The target is a helix-turn-helix protein from Streptomycetaceae: MTLSTAPPPIVGPPTLTAEEKLRLYTPEEVFELKLLRWSPRTLLDQAYAKKIPHTKSGGRICFRLDHIWAIQQAGDVNPATRGRRTRAAA

The starting antibody Fv, numbered sequentially along each chain, is: VH: QVQLVQSGAEVKKPGSSVKVSCKASGGSFYDNVMHWVRQAPGQGLEWMGEIYFRINAADYNQRFKGRVTITADESTSTAYMELSSLRSEDTAVYYCARQEEIDGYYALLIWGQGTLVTVSS VL: DIVMTQTPLSLSVTPGQPASISCRSSQSLLQSDGSYSLHWYLQKPGQSPQLLIYEASNRLSGVPDRFSGSGSGTDFTLKISRVEAEDVGVYYCMQMLELPNTFGQGTKLEIK

Structure prediction before any mutation:
Amino acid sequence: MTLSTAPPPIVGPPTLTAEEKLRLYTPEEVFELKLLRWSPRTLLDQAYAKKIPHTKSGGRICFRLDHIWAIQQAGDVNPATRGRRTRAAA
Amino acid sequence: QVQLVQSGAEVKKPGSSVKVSCKASGGSFYDNVMHWVRQAPGQGLEWMGEIYFRINAADYNQRFKGRVTITADESTSTAYMELSSLRSEDTAVYYCARQEEIDGYYALLIWGQGTLVTVSS
Amino acid sequence: DIVMTQTPLSLSVTPGQPASISCRSSQSLLQSDGSYSLHWYLQKPGQSPQLLIYEASNRLSGVPDRFSGSGSGTDFTLKISRVEAEDVGVYYCMQMLELPNTFGQGTKLEIK
Repeated sequence: MTLSTAPPPIVGPPTLTAEEKLRLYTPEEVFELKLLRWSPRTLLDQAYAKKIPHTKSGGRICFRLDHIWAIQQAGDVNPATRGRRTRAAA
Repeated sequence: QVQLVQSGAEVKKPGSSVKVSCKASGGSFYDNVMHWVRQAPGQGLEWMGEIYFRINAADYNQRFKGRVTITADESTSTAYMELSSLRSEDTAVYYCARQEEIDGYYALLIWGQGTLVTVSS
Repeated sequence: DIVMTQTPLSLSVTPGQPASISCRSSQSLLQSDGSYSLHWYLQKPGQSPQLLIYEASNRLSGVPDRFSGSGSGTDFTLKISRVEAEDVGVYYCMQMLELPNTFGQGTKLEIK
């Protein structure tokens, strides 16, 4: 049995101020701030393929913090021996 | 100097389809998104949809969903717009327009010359 | 869909006189950085549309300084300080805040 110390996922995004909830990040900002390991090119491809949460503003693909948090959550590895990441948002 | 050159005018019968091409010349298109906009005679501009070239991902104005298909061929720098089940109301000039970044904002800067499509019985 | 409403739909102007075109959106066009996703185009007779003003107030390089854009929220204005013969055509506002992108109905500018 391989043990991992990853904590269980948090239900829902962290509490954010109104300003933080509205802020939009460009793919370049997401990469520069190290909010995700994906390149700006990968973020654009994934967004245009409709595989990740995003929004468009001025024709530009952008991300809110709750989008970024959801992408991070999808990448989590839960080490439970039952191994299913089937939790519906709860 | 990027130019967009569209295919020539077409005359079509109701119920048929038309496919308009738009070839980009010059420049590299890493973030290339091409838009399609039409203009009926004496009328205004109407956005039809857009395509992200790199993965052929299109988004459509729901008004046209089911009748419009937008595709791209990155190797030839050409976008295509196909409109099916043509009606007389589809008589219009069809434009392609390329999205460009200006001071961190996107706008439709470069437009093709337009393609007149006439639908008549 | 965001509805864009232009007034007037037609405008006849003596050369050298000012012109003003209004564009109103059905919802705010404000972006998170305080800018507005609103663009102005001119379509001269027989030509494709050409961009004049982007993001409500920024004049594209090469556009004469007699053109200016202003406004906020839902209410935007394009002004031409001294109309010239080459300004004849149809002016459109356009929003790119939300899909589908939408245009105003157009304002036809003529010289009288």

All structures and binding outcomes described here come from computation rather than measurement.

The first mutant combines heavy I55V, heavy E101Q and light L99E. Heavy Ile55 rests against target Asp45, Tyr48 and Ala49, heavy Glu101 forms a salt bridge with target Arg60, and light Leu99 grazes target Lys56. The effect on predicted binding is strongly favorable, and this becomes the working design. Heavy Val55 keeps the same partners and the Arg60 bridge is lost, while light Glu99 and heavy Asp59 both gain bridges to Lys56. Surrounding that lysine with carboxylates may explain the gain, although no mutation is tested alone.

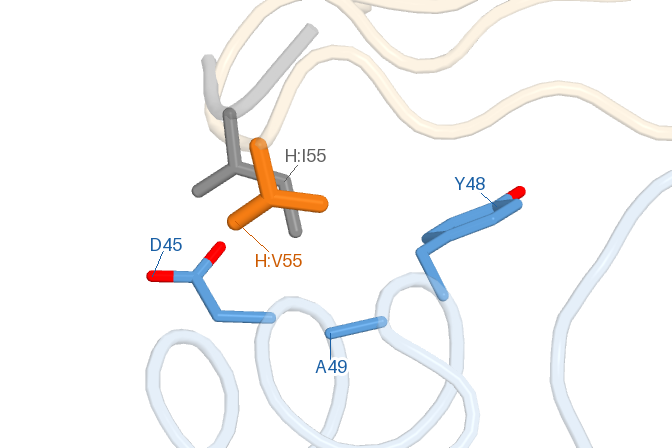
Heavy I55V beside target Asp45, Tyr48 and Ala49, with the old side chain gray, the new one orange and target residues blue. In every panel, a dashed line is a polar contact in that particular model; the text goes by what most predictions agree on, which may be fewer bonds.

Heavy Y52L replaces a tyrosine that lies against target Leu44, Asp45 and Tyr48 and hydrogen-bonds to Asp45. When it comes to this mutation, predicted binding gets worse, so the tyrosine stays. Leucine still reaches Leu44 and Tyr48 but loses Asp45, and heavy Ala57 parts from Tyr48. This helix probably favors the reach and hydroxyl of tyrosine.

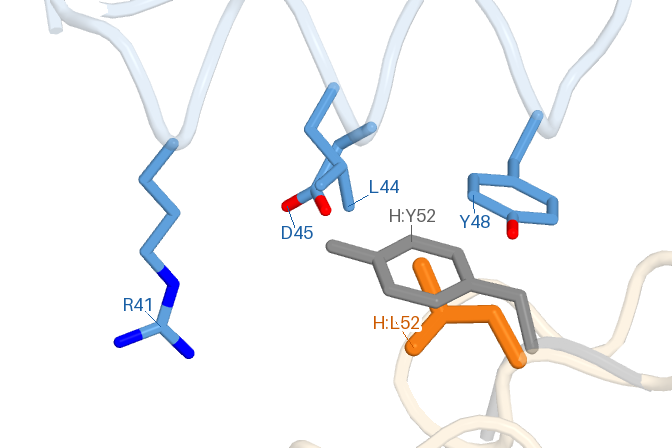
Heavy Y52L with target Arg41, Leu44, Asp45 and Tyr48.

Heavy E50S and R54F replace Glu50, which pairs with target Lys56, and Arg54, which pairs with target Asp45 while lying against the like-charged target Arg41. Binding is modelled for the pair, which hurts it severely and is dropped. No reliable bound structure emerges, plausibly because neither replacement can form a salt bridge.

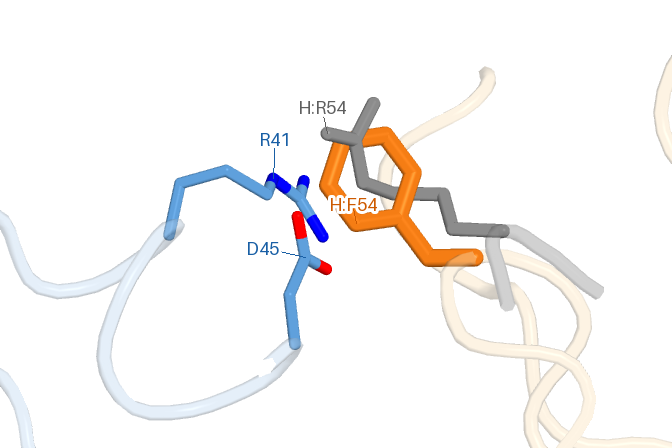
Heavy R54F overlaid on the earlier pose, with target Arg41 and Asp45.

Light Q31L alters a CDR-L1 glutamine that only brushes target Gly58. Its effect on predicted binding is about neutral, and the working design is unchanged. Leucine settles against target Ser57, but light Leu97 loses its backbone hydrogen bond to that serine, so the changes may cancel.

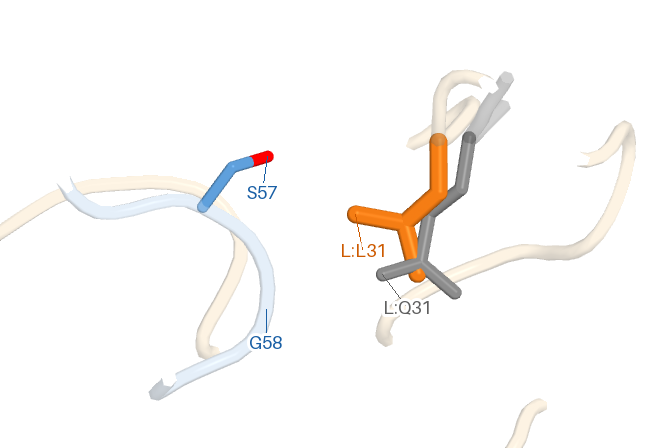
Light Q31L with target Ser57 and Gly58.

Heavy R54E and D59W change the arginine paired with target Asp45 and the aspartate that bridges target Lys50 and Lys56. With these mutations, predicted binding gets much worse, and neither is kept. The complex cannot be modelled with confidence. Glutamate would probably repel Asp45, while tryptophan offers the lysines no countercharge.

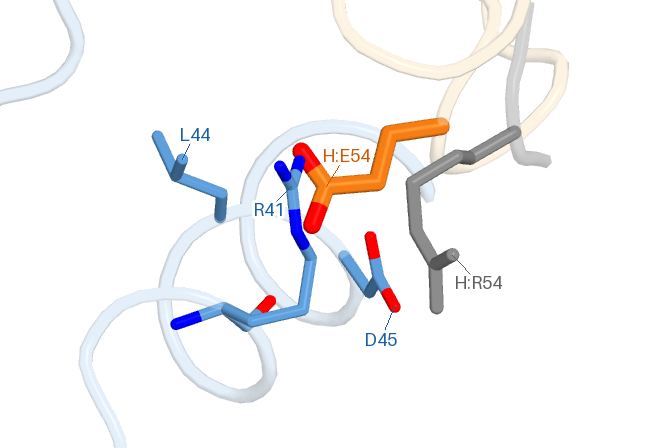
Heavy R54E overlaid on the earlier pose, with target Arg41, Leu44 and Asp45.

Heavy R54K and D59S replace the same salt-bridging residues with lysine and serine. Binding is evaluated for this mutant, which is predicted to bind far less well and is set aside. Its placement on the target is uncertain. Lysine preserves the charge but may lack arginine's hydrogen-bonding geometry, although the missing aspartate could also be responsible.

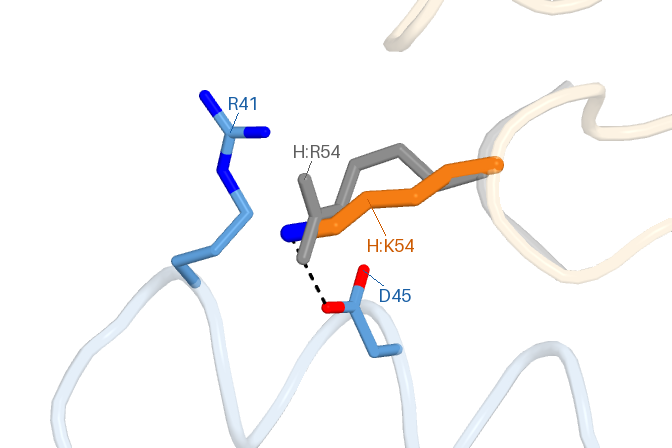
Heavy R54K with target Arg41 and Asp45.

Heavy Y52L and Q99E change the tyrosine on the target helix and a CDR-H3 glutamine that touches target Gly59 and hydrogen-bonds to its backbone. Their effect on predicted binding is highly detrimental, and both are discarded. No dependable pose is found. Since Y52L alone costs less, Q99E appears to add harm, perhaps by burying a charge against the uncharged glycine.

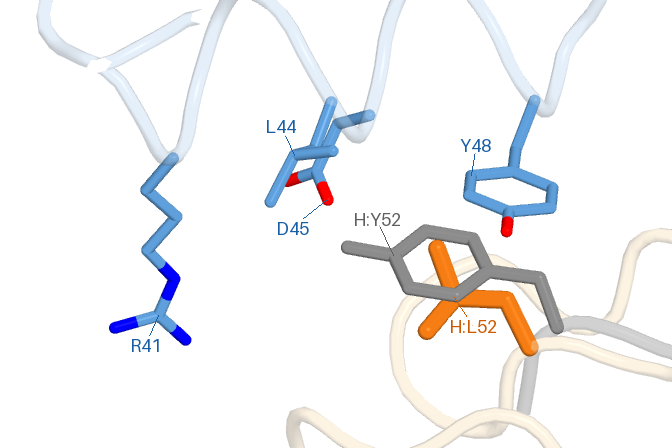
Heavy Y52L near target Arg41, Leu44, Asp45 and Tyr48.

Light S32Q lengthens a CDR-L1 serine that has no stable target contact in the working design. Here, predicted binding gets better, and the mutation is carried forward. Glutamine rests on target Leu24 and hydrogen-bonds to its backbone, suggesting that the longer polar side chain spans a gap that serine cannot reliably cross.

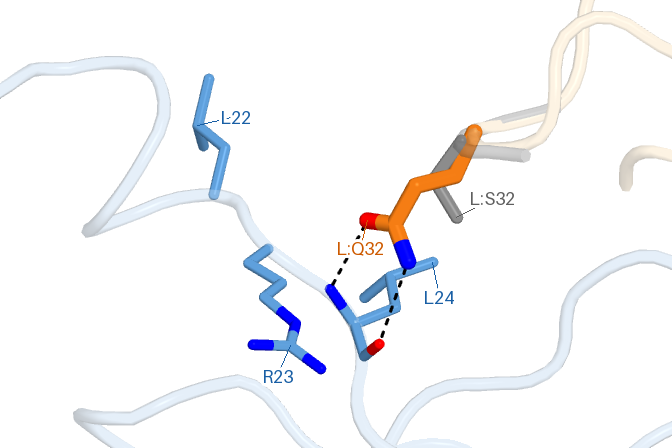
Light S32Q with target Leu22, Arg23 and Leu24.

Heavy A57G and Q99L remove a methyl group touching target Tyr48 and the amide bonded to the backbone of target Gly59. Binding is computed for the pair, which helps it, and both join the working design. The new residues only skim those partners, heavy Tyr106 leaves Gly59, and light Glu99 now nestles against target Lys56. These contacts do not readily explain the gain, and neither mutation can be credited alone.

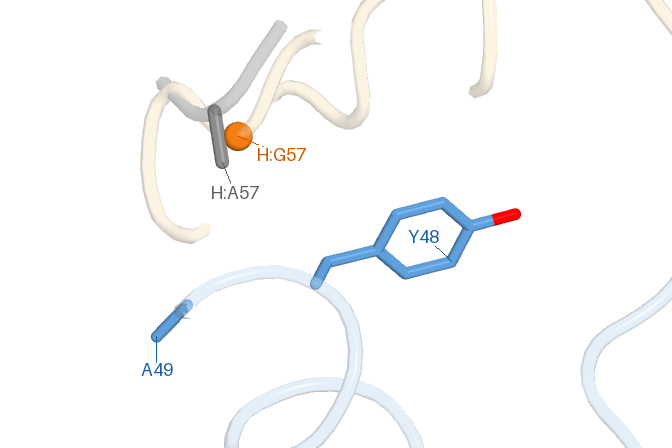
Heavy A57G with target Tyr48 and Ala49.

Heavy D31G, R54Y and G104Y come together. Asp31 contacts target Leu44, Arg54 pairs with target Asp45, and Gly104 lightly meets target Arg60. The effect on predicted binding is strongly detrimental, so none is retained. Without a trustworthy pose, the cause is unclear, but loss of the Asp45 bridge and crowding at heavy position 104 are both candidates.

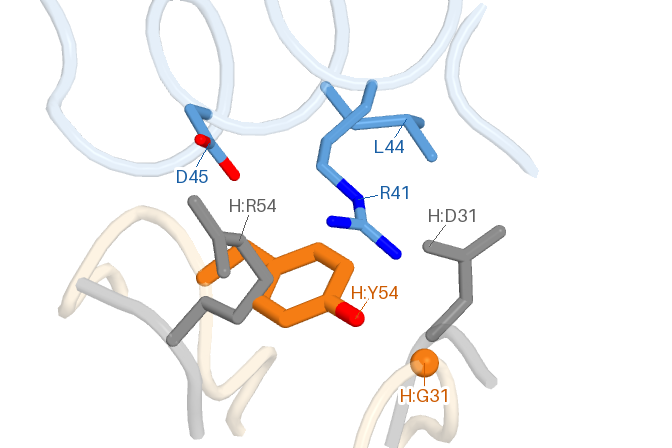
Heavy R54Y and D31G overlaid on the earlier pose, with target Arg41, Leu44 and Asp45.

Another mutant carries heavy Y30A, heavy Y52F and light L97D. Heavy Tyr30 has no persistent contact, heavy Tyr52 hydrogen-bonds to target Asp45, and the backbone of light Leu97 bonds to target Ser57 and Gly58. For this combination, predicted binding gets far worse, and the working design stands. No clear binding mode emerges. Phenylalanine lacks the hydroxyl for Asp45, and aspartate might disturb CDR-L3, but the contributions cannot be separated.

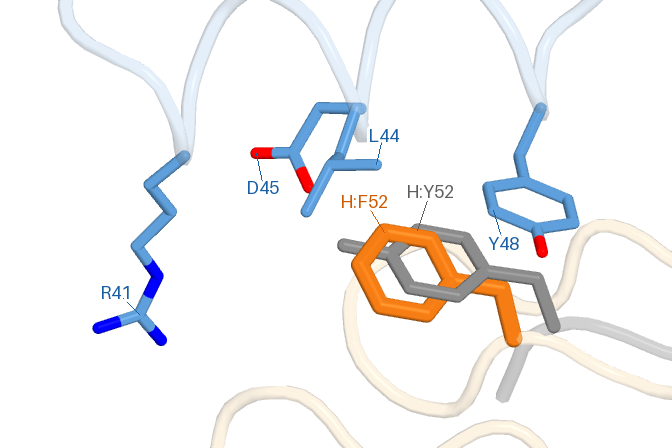
Heavy Y52F with target Arg41, Leu44, Asp45 and Tyr48.

Heavy D59W, now alone, replaces the aspartate between target Lys50 and Lys56. Binding is modelled for this mutation, which hurts it and is not kept. Tryptophan lies against target Tyr48, Lys50 and His54, but that packing apparently cannot repay the lost salt bridges. The larger loss alongside heavy R54E, on an earlier working design, suggests that the charge reversal does damage of its own.

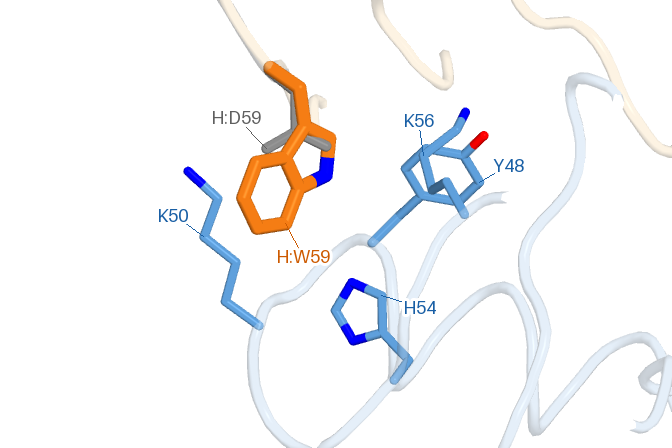
Heavy D59W with target Tyr48, Lys50, His54 and Lys56.

Heavy D59Y, L99H and G104L alter that same aspartate and residues that graze target Gly59 and Arg60, respectively. Their effect on predicted binding is detrimental, and they are dropped. Heavy Tyr59 contacts target Tyr48, Lys50 and Lys56 and hydrogen-bonds to target His54, while heavy His99 and Leu104 find no lasting partner. An aromatic ring again seems a poor substitute for charge, though the other mutations may contribute.

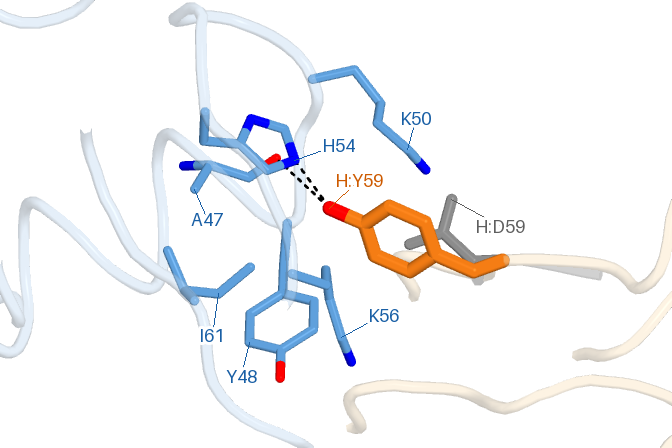
Heavy D59Y with target residues including Tyr48, Lys50, His54 and Lys56.

Heavy R54A truncates the arginine that lies along target Arg41 and pairs with target Asp45. When it comes to this single mutation, predicted binding gets much worse, so arginine remains. The pose shifts, with the alanine backbone bonding to Arg41 and heavy Asp31 approaching the like-charged target Glu28. Heavy His35 gains contact with target Gly59, but heavy Tyr52 loses Asp45 and heavy Val55 loses target Ala49. The arginine therefore appears to hold CDR-H2 in register on the helix.

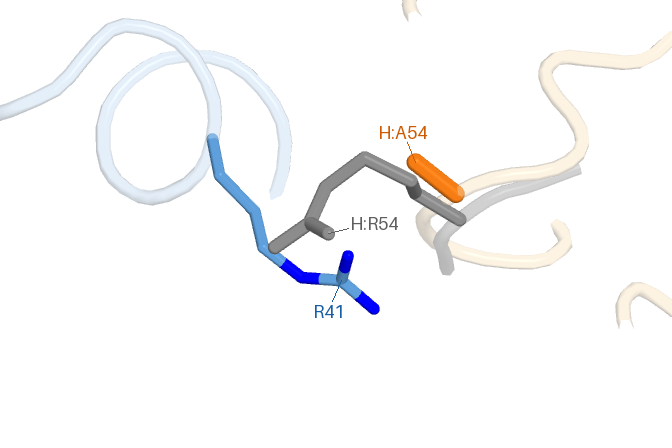
Heavy R54A with target Arg41, the previous binder overlaid on the new pose.

Heavy R54N and G57A exchange the partner of target Asp45 for asparagine and restore a methyl group where glycine skims target Tyr48. Binding is evaluated for the pair, which is predicted to hurt it greatly, and neither is adopted. No bound arrangement is convincing. The short, neutral asparagine probably cannot replace the salt bridge, although the reversion may also matter.

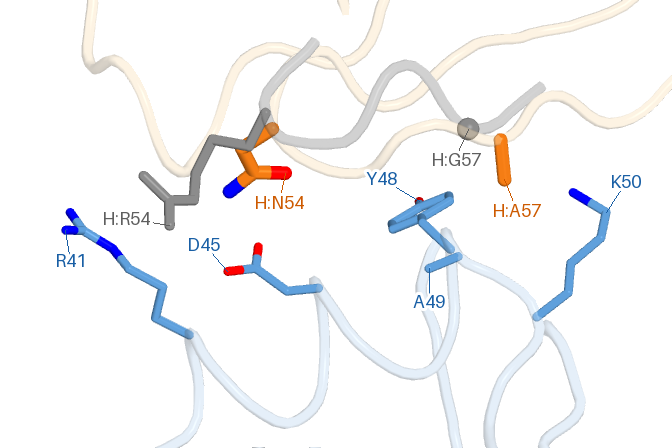
Heavy R54N and G57A overlaid on the earlier pose, with target Arg41, Asp45, Tyr48, Ala49 and Lys50.

The best design overall carries heavy I55V, A57G, Q99L and E101Q with light S32Q and L99E. Its interface is confidently modelled, and it is predicted to bind far better than the start: VH: QVQLVQSGAEVKKPGSSVKVSCKASGGSFYDNVMHWVRQAPGQGLEWMGEIYFRVNGADYNQRFKGRVTITADESTSTAYMELSSLRSEDTAVYYCARLEQIDGYYALLIWGQGTLVTVSS VL: DIVMTQTPLSLSVTPGQPASISCRSSQSLLQQDGSYSLHWYLQKPGQSPQLLIYEASNRLSGVPDRFSGSGSGTDFTLKISRVEAEDVGVYYCMQMLEEPNTFGQGTKLEIK

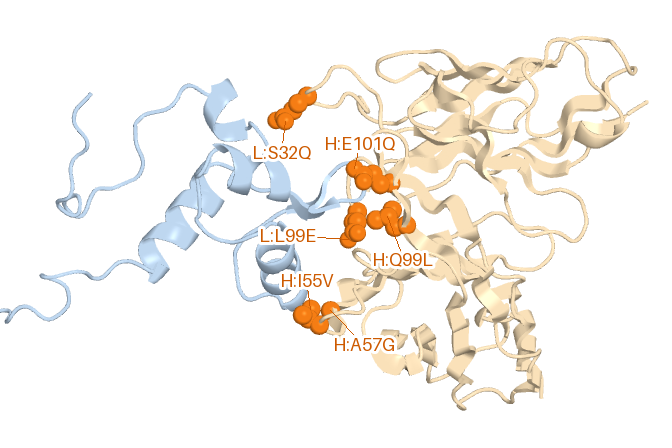
The final complex, with the target pale blue, the binder pale orange and side chains that differ from the start as orange spheres.

Against this target, the predictions favor a CDR-H2 that grips the helix around target Asp45, with arginine at heavy 54, tyrosine at heavy 52 and a compact aliphatic residue such as valine at heavy 55. They favor acidic side chains at heavy 50, heavy 59 and light 99 around target Lys56, with heavy 59 also reaching target Lys50, although only that position is tested alone. Glutamine at light 32 adds a hold on target Leu24, while the backbones of light Met96 and Leu97 bind the target from Ser57 to Gly59. Heavy Gly57 and Leu99 are favored as a pair, and a salt bridge to target Arg60 appears dispensable. The predictions argue against replacing heavy Arg54 or Tyr52, trading the charge of heavy Asp59 for aromatic bulk and, less certainly, placing an acid at heavy 99.